Substitutions in an antibody Fv against a Pseudomonas lipoprotein

Target, a Pseudomonas lipoprotein: MLKNIVAVIAFACAPAWAAKTPEPFTGIDYSGRYECNGKDSHIGAFKGVVDMQLNAKQSTGKYGAYSFILTLEDKSRYDGFAAATSDILAVYFAHTDPALKDYGIGVAQLVPTPEGKASFIKYYYGPEYEGGGHGMEHCVRS

Starting Fv: VH: QVQLVQSGAEVKKPGASVKVSCKASGYTSTKDVAHWVRQAPGQGLEWMGYIITHKGITKYNEKFKGKATMTSDTSASTAYMELSSLRSDDTAVYYCARMLPDELGAFGYWGQGTTVTVSS VL: DIVMTQSPSTLSASVGDRVTITCKASQSVGLSLAWYQQKPGKAPKLLISDANTLQSGVPSRFSGSGSGTEFTLTISSLQPDDFATYFCQQYEESPPTFGQGTKLEIK

Folding the sequences together gives this model.
């Protein structure tokens, strides 16, 4: 009387597997080069360039996946990734030299400028670098 | 309580060099970036640059490149600034400063200042 | 570099007066502006950050206002301890730059 499990297993395997094709990306493509002005809790004001590129294979429906590269004026480089909804961006970034322990996460609001360019304002948190820190960045797509 | 204690006043002749020290004490936060600011007699303040003391990474105001050299000794919790090829217009009070933890550019911690006098 | 210009250079006032010091930036600095008090032979003391945020331990008679290119420090009722030199500082862009100072003297 106990094992109706066999019949249930047979139904679960076929239909669920066949329906796993992801939806195409239909959101706004935020790929591009952004000119950034930031302020950091250790060093104060800084400038940089962000390059973002959509990863179409990992993007689906309203959700975009992006590579994220920040290059500062002194040529320091931070590599990372971003995930976006329509107007919210989540970012991970890390300095290319892991010995610095200079990495963090950020959250950004995506908004157009008055001129209609894509832009974002990002708060970031770096948990280890020089005992932890934070900052703000305003980035505008060129 | 963060305290920044600087080395004493210096009197130098033109062409000499001087090395000012800034020792942090009571520092329990991880704000290991030392900024240097100068104040010529009767004048305002000029930002000279910073050193990330743990890593030795520096940034200089363009005005002071070649004049100032910033170094650190993390085992002694001390930042240094050396001024080379001193001229009479290098006479000033030199401060070390640090940002407050919740600030993005304002200096809440200051050393007492080191007076450097350059005269023949 | 962003040039910070203070006015007046010297201000004479009496205890109990309301005084106002102005700081102008050569380009917009948003709210990224600090005010410092400096007494003779002493280091600057941070009074206000973010244009209008009073630092802990600073008397409530001090206030800041403004945004963009024009900023004001106000002392609502001047006390003997307030006679000093005052500096503004922008931190919107590197290098951070300071105003030339305003000396507040007893009349």
């Amino acid at each position: 009387m106990l094992k109706n499990i066999v019949a249930v297993i047979a139904f679960a395997c076929a239909p669920a597997w066949a329906a796993k094709t992801p939806e195409p990306f239909t959101g706004i493509d935020y790929s591009g080069r952004y000119e950034c002005n930031g302020k950091d809790s250790h060093i104060g004001a800084f400038k940089g360039v962000v390059d973002m590129q959509l990863n179409a294979k990992q993007s689906t429906g309203k959700y975009g996946a992006y590579s994220f590269i920040l290059t500062l004026e002194d040529k320091s480089r931070y590599d990372g990734f971003a995930a976006a909804t329509s107007d919210i961006l989540a970012v991970y970034f890390a300095h290319t030299d892991p010995a610095l322990k200079d990495y963090g996460i950020g959250v950004a609001q995506l908004v157009p400028t008055p001129e209609g360019k894509a832009s974002f304002i990002k708060y970031y948190y770096g948990p280890e670098y020089e005992g932890g820190g934070h900052g703000m960045e305003h980035c505008v797509r060129s | 309580q963060v305290q920044l204690v600087q080395s004493g006043a210096e009197v130098k002749k033109p062409g000499a060099s001087v090395k000012v020290s800034c020792k942090a004490s009571g520092y329990t936060s991880t704000k290991d970036v030392a900024h240097w600011v100068r104040q010529a007699p009767g004048q305002g303040l000029e930002w000279m640059g910073y050193i990330i003391t743990h890593k030795g990474i520096t940034k200089y105001n363009e005005k002071f490149k070649g004049k100032a050299t910033m170094t650190s000794d993390t085992s002694a919790s001390t930042a240094y600034m050396e001024l080379s090829s001193l001229r009479s217009d290098d006479t000033a009070v030199y401060y070390c400063a640090r940002m407050l933890p919740d600030e993005l550019g304002a200096f809440g911690y200051w050393g007492q200042g080191t007076t450097v006098t350059v005269s023949s | 570099d962003i040039v910070m210009t203070q006015s007046p250079s010297t201000l004479s006032a009496s205890v109990g007066d309301r005084v106002t010091i102005t700081c102008k930036a050569s380009q917009s600095v948003g709210l990224s502006l600090a005010w410092y008090q400096q007494k003779p032979g002493k280091a600057p003391k941070l009074l206000i950050s973010d244009a209008n945020t009073l630092q802990s331990g600073v008397p409530s008679r001090f206030s800041g206002s403004g945004s963009g290119t024009e900023f004001t420090l106000t002392i609502s009722s001047l006390q003997p301890d307030d006679f000093a030199t005052y500096f503004c500082q922008q931190y919107e862009e590197s290098p951070p730059t300071f105003g030339q100072g305003t000396k507040l003297e007893i009349k």

Numbering is sequential along each chain. Binder residues carry VH or VL, and all others belong to the target.

The site includes a loop from Ser41 to Gly44, strand residues Lys39, Asp40, Ala45, His134 and Met136, and a loop around Glu130. Initially, several VH side chains surround His42 and Ile43, VH Leu104 lies across the strands, and VL Glu92 pairs with Lys39. Every structure and outcome here is computed, and none is measured. Each variant is built on and compared with the working design, the best so far.

1. Problem: Is VH T28G likely to gain or lose affinity? Solution: Likely neither; predicted affinity holds. Neither threonine nor glycine keeps a steady target contact at this CDR-H1 position. The working design stays as it is.

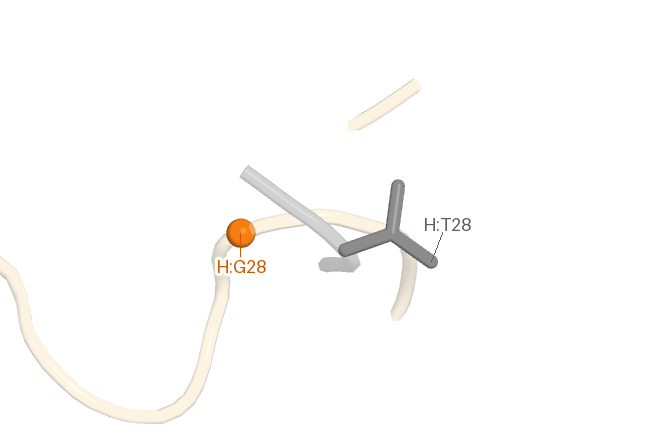
VH T28G, with the old binder laid onto the new pose, shows the old side chain in gray and the new in orange; target residues, blue in other close-ups, are too distant to appear. Here and below, any dashes link polar atoms that lie close in one sampled model; the text counts only contacts that most of the models share.

2. Problem: Does VH D32Y retain less affinity than the working design? Solution: No, it is predicted to hold more. In CDR-H1, aspartate only grazes Glu130, whereas tyrosine hydrogen-bonds to it through the binder's backbone. VH Val33 also gains contact with Ile43. Removing a negative charge beside Glu130 may let the loop settle closer. The substitution is kept.

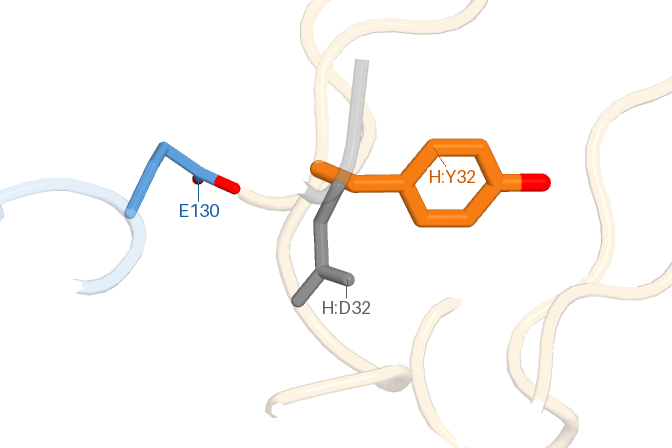
VH D32Y is shown with target Glu130.

3. Problem: How does VH M99I + D102E change affinity? Solution: It probably raises it. In CDR-H3, VH Ile99 keeps methionine's contact with Ile43 but not Gly44, and VH Glu102 brushes His134 as aspartate does. VL Ser32 loses its hydrogen bond to Lys39. These contacts do not explain the gain. Both substitutions carry forward.

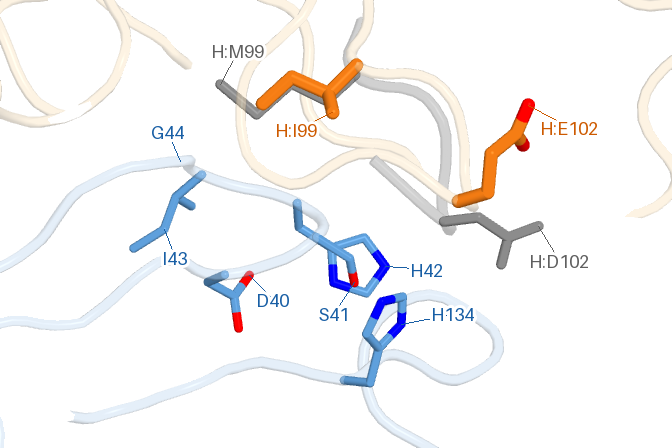
VH M99I + D102E is shown with target Asp40 through Gly44 and His134.

4. Problem: Rate VH T28G + Y32H + V33T: helps, hurts, or neutral? Solution: It helps predicted binding. VH Thr33 preserves valine's packing against His42 and Ile43 while adding side-chain and backbone hydrogen bonds to Glu130. VH His32 gives up tyrosine's backbone bond to that glutamate, and VH Gly28 stays out of steady contact. Threonine offers a hydroxyl on a valine-like shape, which plausibly suits this spot, but its effect is not isolated. All three are kept.

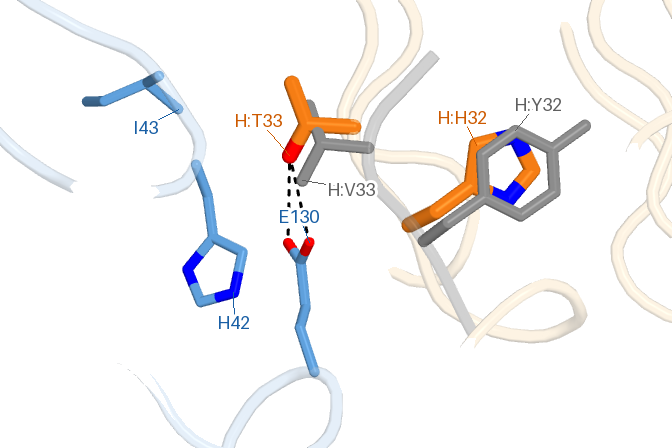
VH Y32H + V33T is shown with target His42, Ile43 and Glu130.

5. Problem: Is VH L104I + VL S94H likely to strengthen binding? Solution: No, it probably weakens it greatly. VH Ile104 keeps most of leucine's contacts but misses Met136, perhaps because it branches nearer the backbone. In CDR-L3, VL His94 retains serine's contact with Ala45 and adds hydrogen bonds to the backbone of Ile43 and Ala45. Lost packing or added bulk could outweigh those bonds. Neither substitution is kept.

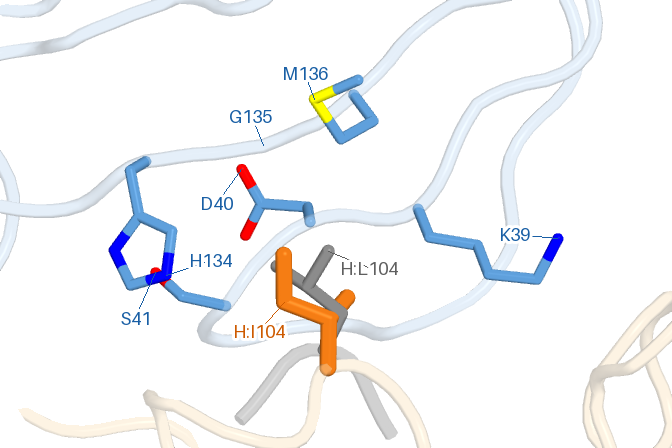
VH L104I is shown with target Lys39 through Ser41 and His134 through Met136.

6. Problem: Assess whether VH K55H + L104E is likely to gain or lose affinity. Solution: It is likely to lose a great deal. In CDR-H2, VH Lys55 forms a salt bridge with target Asp102, hydrogen-bonds to Tyr129 and touches Leu100. The variant cannot be placed reliably, so its contacts are unknown. Histidine may forfeit that bridge, and glutamate would bring negative charge to leucine's place beside Asp40. The working design stands.

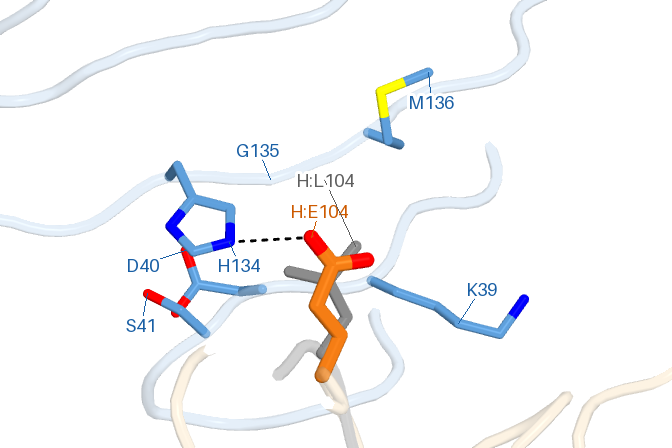
VH L104E is shown with target Lys39 through Ser41 and His134 through Met136.

7. Problem: Does VH K31N + VH H35Y + VL S32T retain less affinity than the working design? Solution: Yes, far less is predicted. Beforehand, VH Lys31 grazes Glu130, VL Ser32 rests against Lys39, and VH His35 bonds to the His42 backbone while touching Ile43. No dependable binding geometry emerges afterward. Tyrosine may be too large for histidine's place, though the other substitutions could contribute. None is kept.

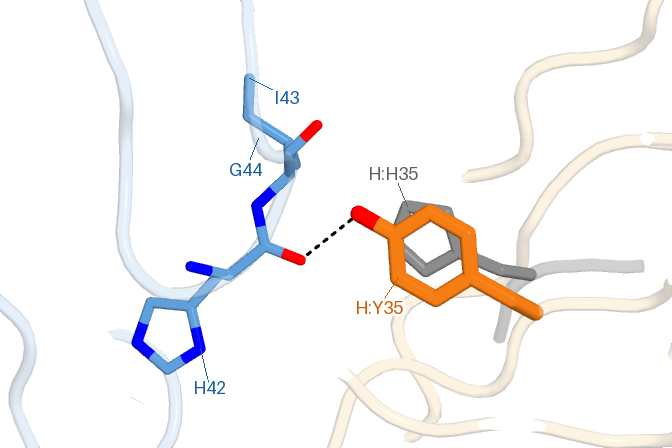
VH H35Y is shown with target His42, Ile43 and Gly44.

8. Problem: How does VH Y27N + VH H54R + VL E92V change affinity? Solution: It probably lowers it. VH Asn27 loses tyrosine's hydrogen bond to the Gly131 backbone. VH Arg54 only skims Glu128 and Glu130, whereas histidine packs against Tyr129 and Glu130. Uncharged VL Val92 cannot keep the salt bridge to Lys39, and VH Thr33 also loses a bond to Glu130. Any of these losses could matter, and the variant is set aside.

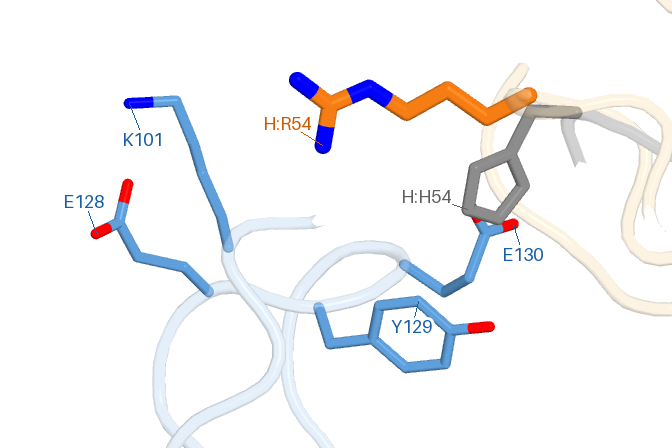
VH H54R is shown with target Lys101, Glu128, Tyr129 and Glu130.

9. Problem: Rate VH I52W + K55N + L104H: helps, hurts, or neutral? Solution: It hurts predicted binding severely. VH Trp52 keeps isoleucine's contact with Ile43, reaches His95, Leu100 and Tyr129, and hydrogen-bonds to Asp74. However, VH Asn55 lacks lysine's bridge to target Asp102, and VH His104 trades leucine's broad packing for glancing contact with Lys39 and His134. CDR-H1 gains contacts too, but the losses apparently weigh more. The working design stands.

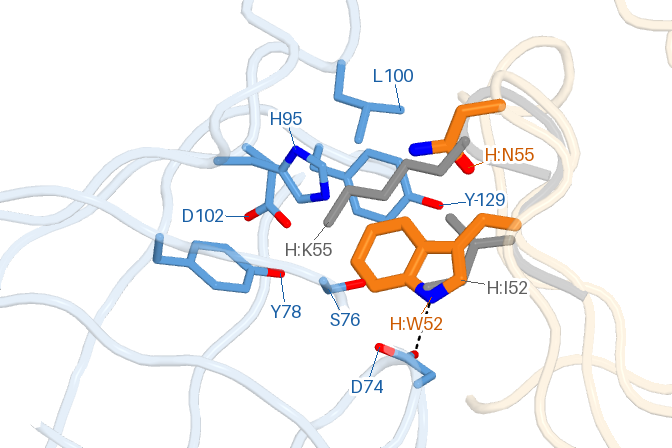
VH I52W + K55N, with the old binder laid onto the new pose, is shown with target residues including Asp74, His95, Leu100, Asp102 and Tyr129.

10. Problem: Is VH T33H + G105Y likely to strengthen binding? Solution: No, it probably weakens it sharply. VH Thr33 fits among His42, Ile43 and Glu130, and VH Gly105 in CDR-H3 lightly touches Gly44. Rings at these small positions may crowd the target loop, although the modelled complex is too uncertain to show this. Neither is kept.

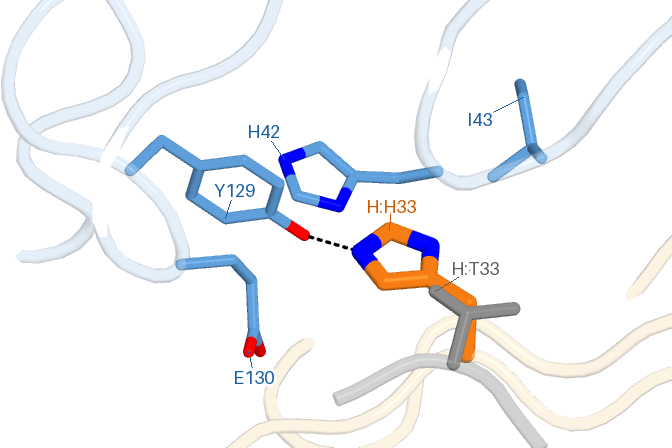
VH T33H is shown with target His42, Ile43, Tyr129 and Glu130.

11. Problem: Assess whether VH H35K + VL S94F is likely to gain or lose affinity. Solution: A large loss is likely, and the variant has no reliable placement. Flexible lysine may fail to reproduce histidine's bond to the His42 backbone and its fit against Ile43. Phenylalanine may also be too bulky for serine's place beside Ala45. Both are discarded.

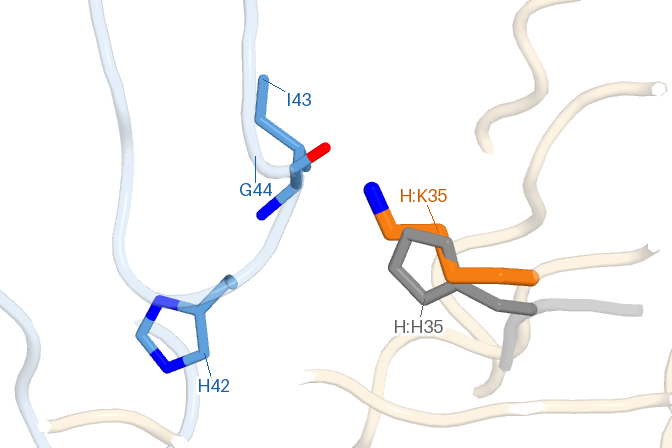
VH H35K is shown with target His42, Ile43 and Gly44.

12. Problem: Does VL E92Q + S94F retain less affinity than the working design? Solution: Yes, it is predicted to retain far less. VL Gln92 replaces the salt bridge to Lys39 with a hydrogen bond, while VL Phe94 contacts Ala45 just as serine does. Lost charge attraction, extra bulk or both may be responsible. The working design is unchanged.

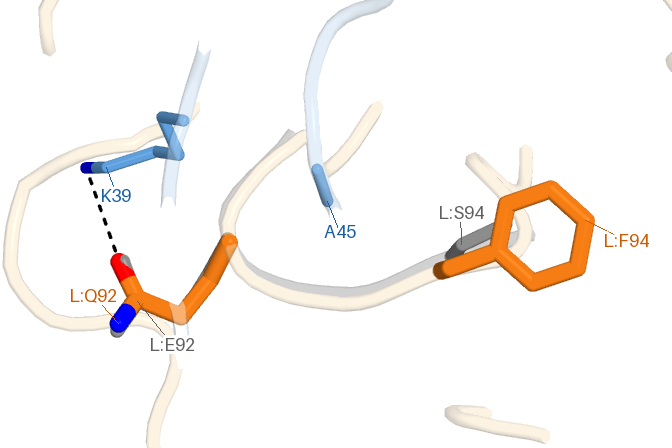
VL E92Q + S94F is shown with target Lys39 and Ala45.

13. Problem: How does VH T33V + E103S + L104M change affinity? Solution: It probably raises it. VH Met104 keeps leucine's contacts and adds Gly135, suggesting that a flexible nonpolar chain follows the strands well. VH Ser103 drops glutamate's faint contacts with Ser41 and His134. VH Val33 surrenders threonine's bonds to Glu130 but touches Tyr129 as well as His42 and Ile43. Meanwhile, VH Tyr27 and the VH Gly28 backbone engage Glu130, and VH His54 exchanges packing on Glu130 for a bond to Glu128. The credit cannot be divided, and all three substitutions carry forward.

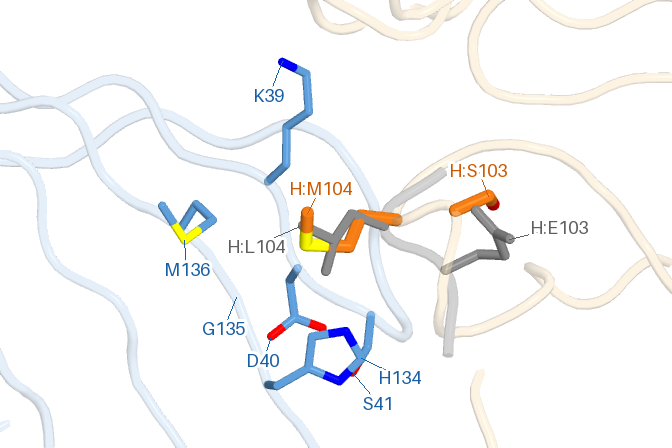
VH E103S + L104M is shown with target Lys39 through Ser41 and His134 through Met136.

14. Problem: Rate VH I99Q: helps, hurts, or neutral? Solution: It hurts predicted binding greatly. Glutamine keeps isoleucine's contact with Ile43, adds His42, and bonds to the backbone of Asp40, Ser41 and Gly44. Yet VH Tyr27 and VH Gly28 release Glu130, which the VH His32 backbone takes up, and VH Val33 leaves Tyr129. Burying a polar amide and rearranging CDR-H1 may cost more than the new bonds return. Isoleucine stays.

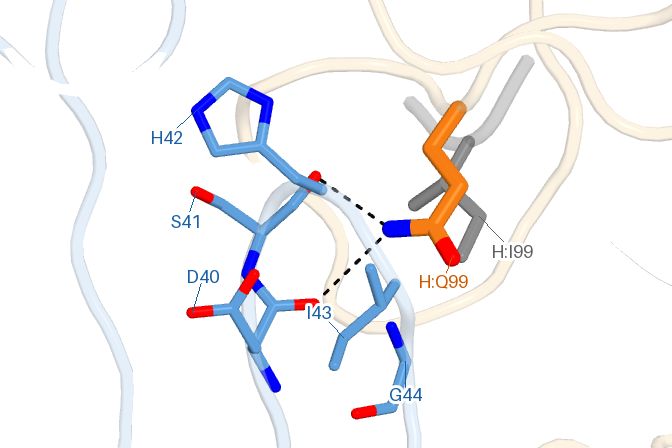
VH I99Q is shown with target Asp40 through Gly44.

15. Problem: Is VH G28T + K31R + I57T likely to strengthen binding? Solution: No, it probably weakens it. VH Thr28 loses glycine's backbone bond to Glu130. VH Arg31 packs against Glu130, whereas lysine grazes Glu128 and Tyr129, and VH position 57 remains marginal near Asp74. VH His32 gains a backbone bond to Glu130, but VH Tyr27, VH Val33 and VH His54 lose contacts along that loop. This wider rearrangement may explain the decline, since threonine and glycine perform alike in variant 1. None is kept.

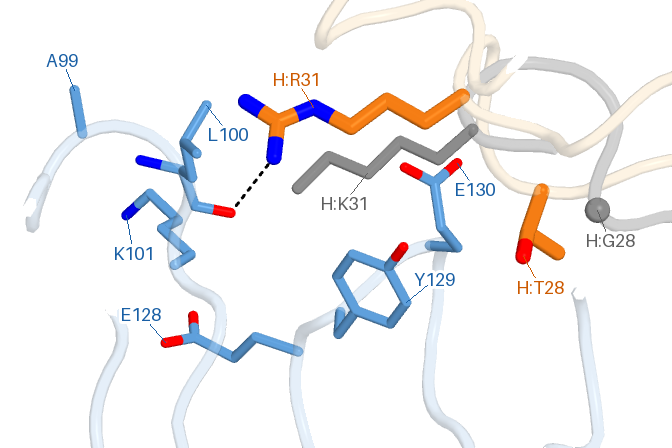
VH G28T + K31R is shown with target Ala99 through Lys101 and Glu128 through Glu130.

The best design overall is variant 13: VH: QVQLVQSGAEVKKPGASVKVSCKASGYGSTKHVAHWVRQAPGQGLEWMGYIITHKGITKYNEKFKGKATMTSDTSASTAYMELSSLRSDDTAVYYCARILPESMGAFGYWGQGTTVTVSS VL: DIVMTQSPSTLSASVGDRVTITCKASQSVGLSLAWYQQKPGKAPKLLISDANTLQSGVPSRFSGSGSGTEFTLTISSLQPDDFATYFCQQYEESPPTFGQGTKLEIK

It differs from the start by VH T28G + D32H + M99I + D102E + E103S + L104M and is predicted to bind far better, with a confidently modelled interface.

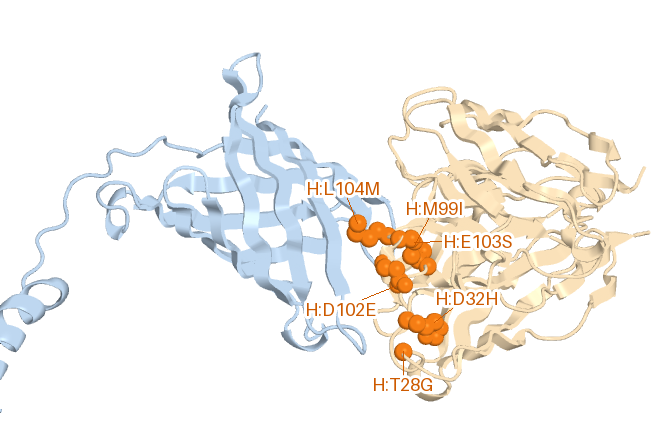
The final complex shows the target in pale blue and the binder in pale orange, with side chains that differ from the start as orange spheres.

The predictions favor nonpolar packing around Ile43, supplied by VH Val33, VH Tyr50, VH Ile52 and VH Ile99, with VH His35 bonding to the His42 backbone. Threonine also serves at VH 33, and methionine or leucine at VH 104 covers the strands out to Met136. Complementary charges surround this core: VL Glu92 meets Lys39, VH Lys55 meets target Asp102 and Glu128, and VH Lys59 meets Glu73. VH Tyr27, VH Gly28 and VH His54 hold the Glu130 loop.

The clearest thing to avoid is glutamine at VH 99. Combined variants also argue against charged or polar residues at VH 104, bulky rings at VH 33, VH 105 or VL 94, and replacing VH His35, VH Lys55 or VL Glu92. Extra hydrogen bonds alone do not ensure stronger predicted binding.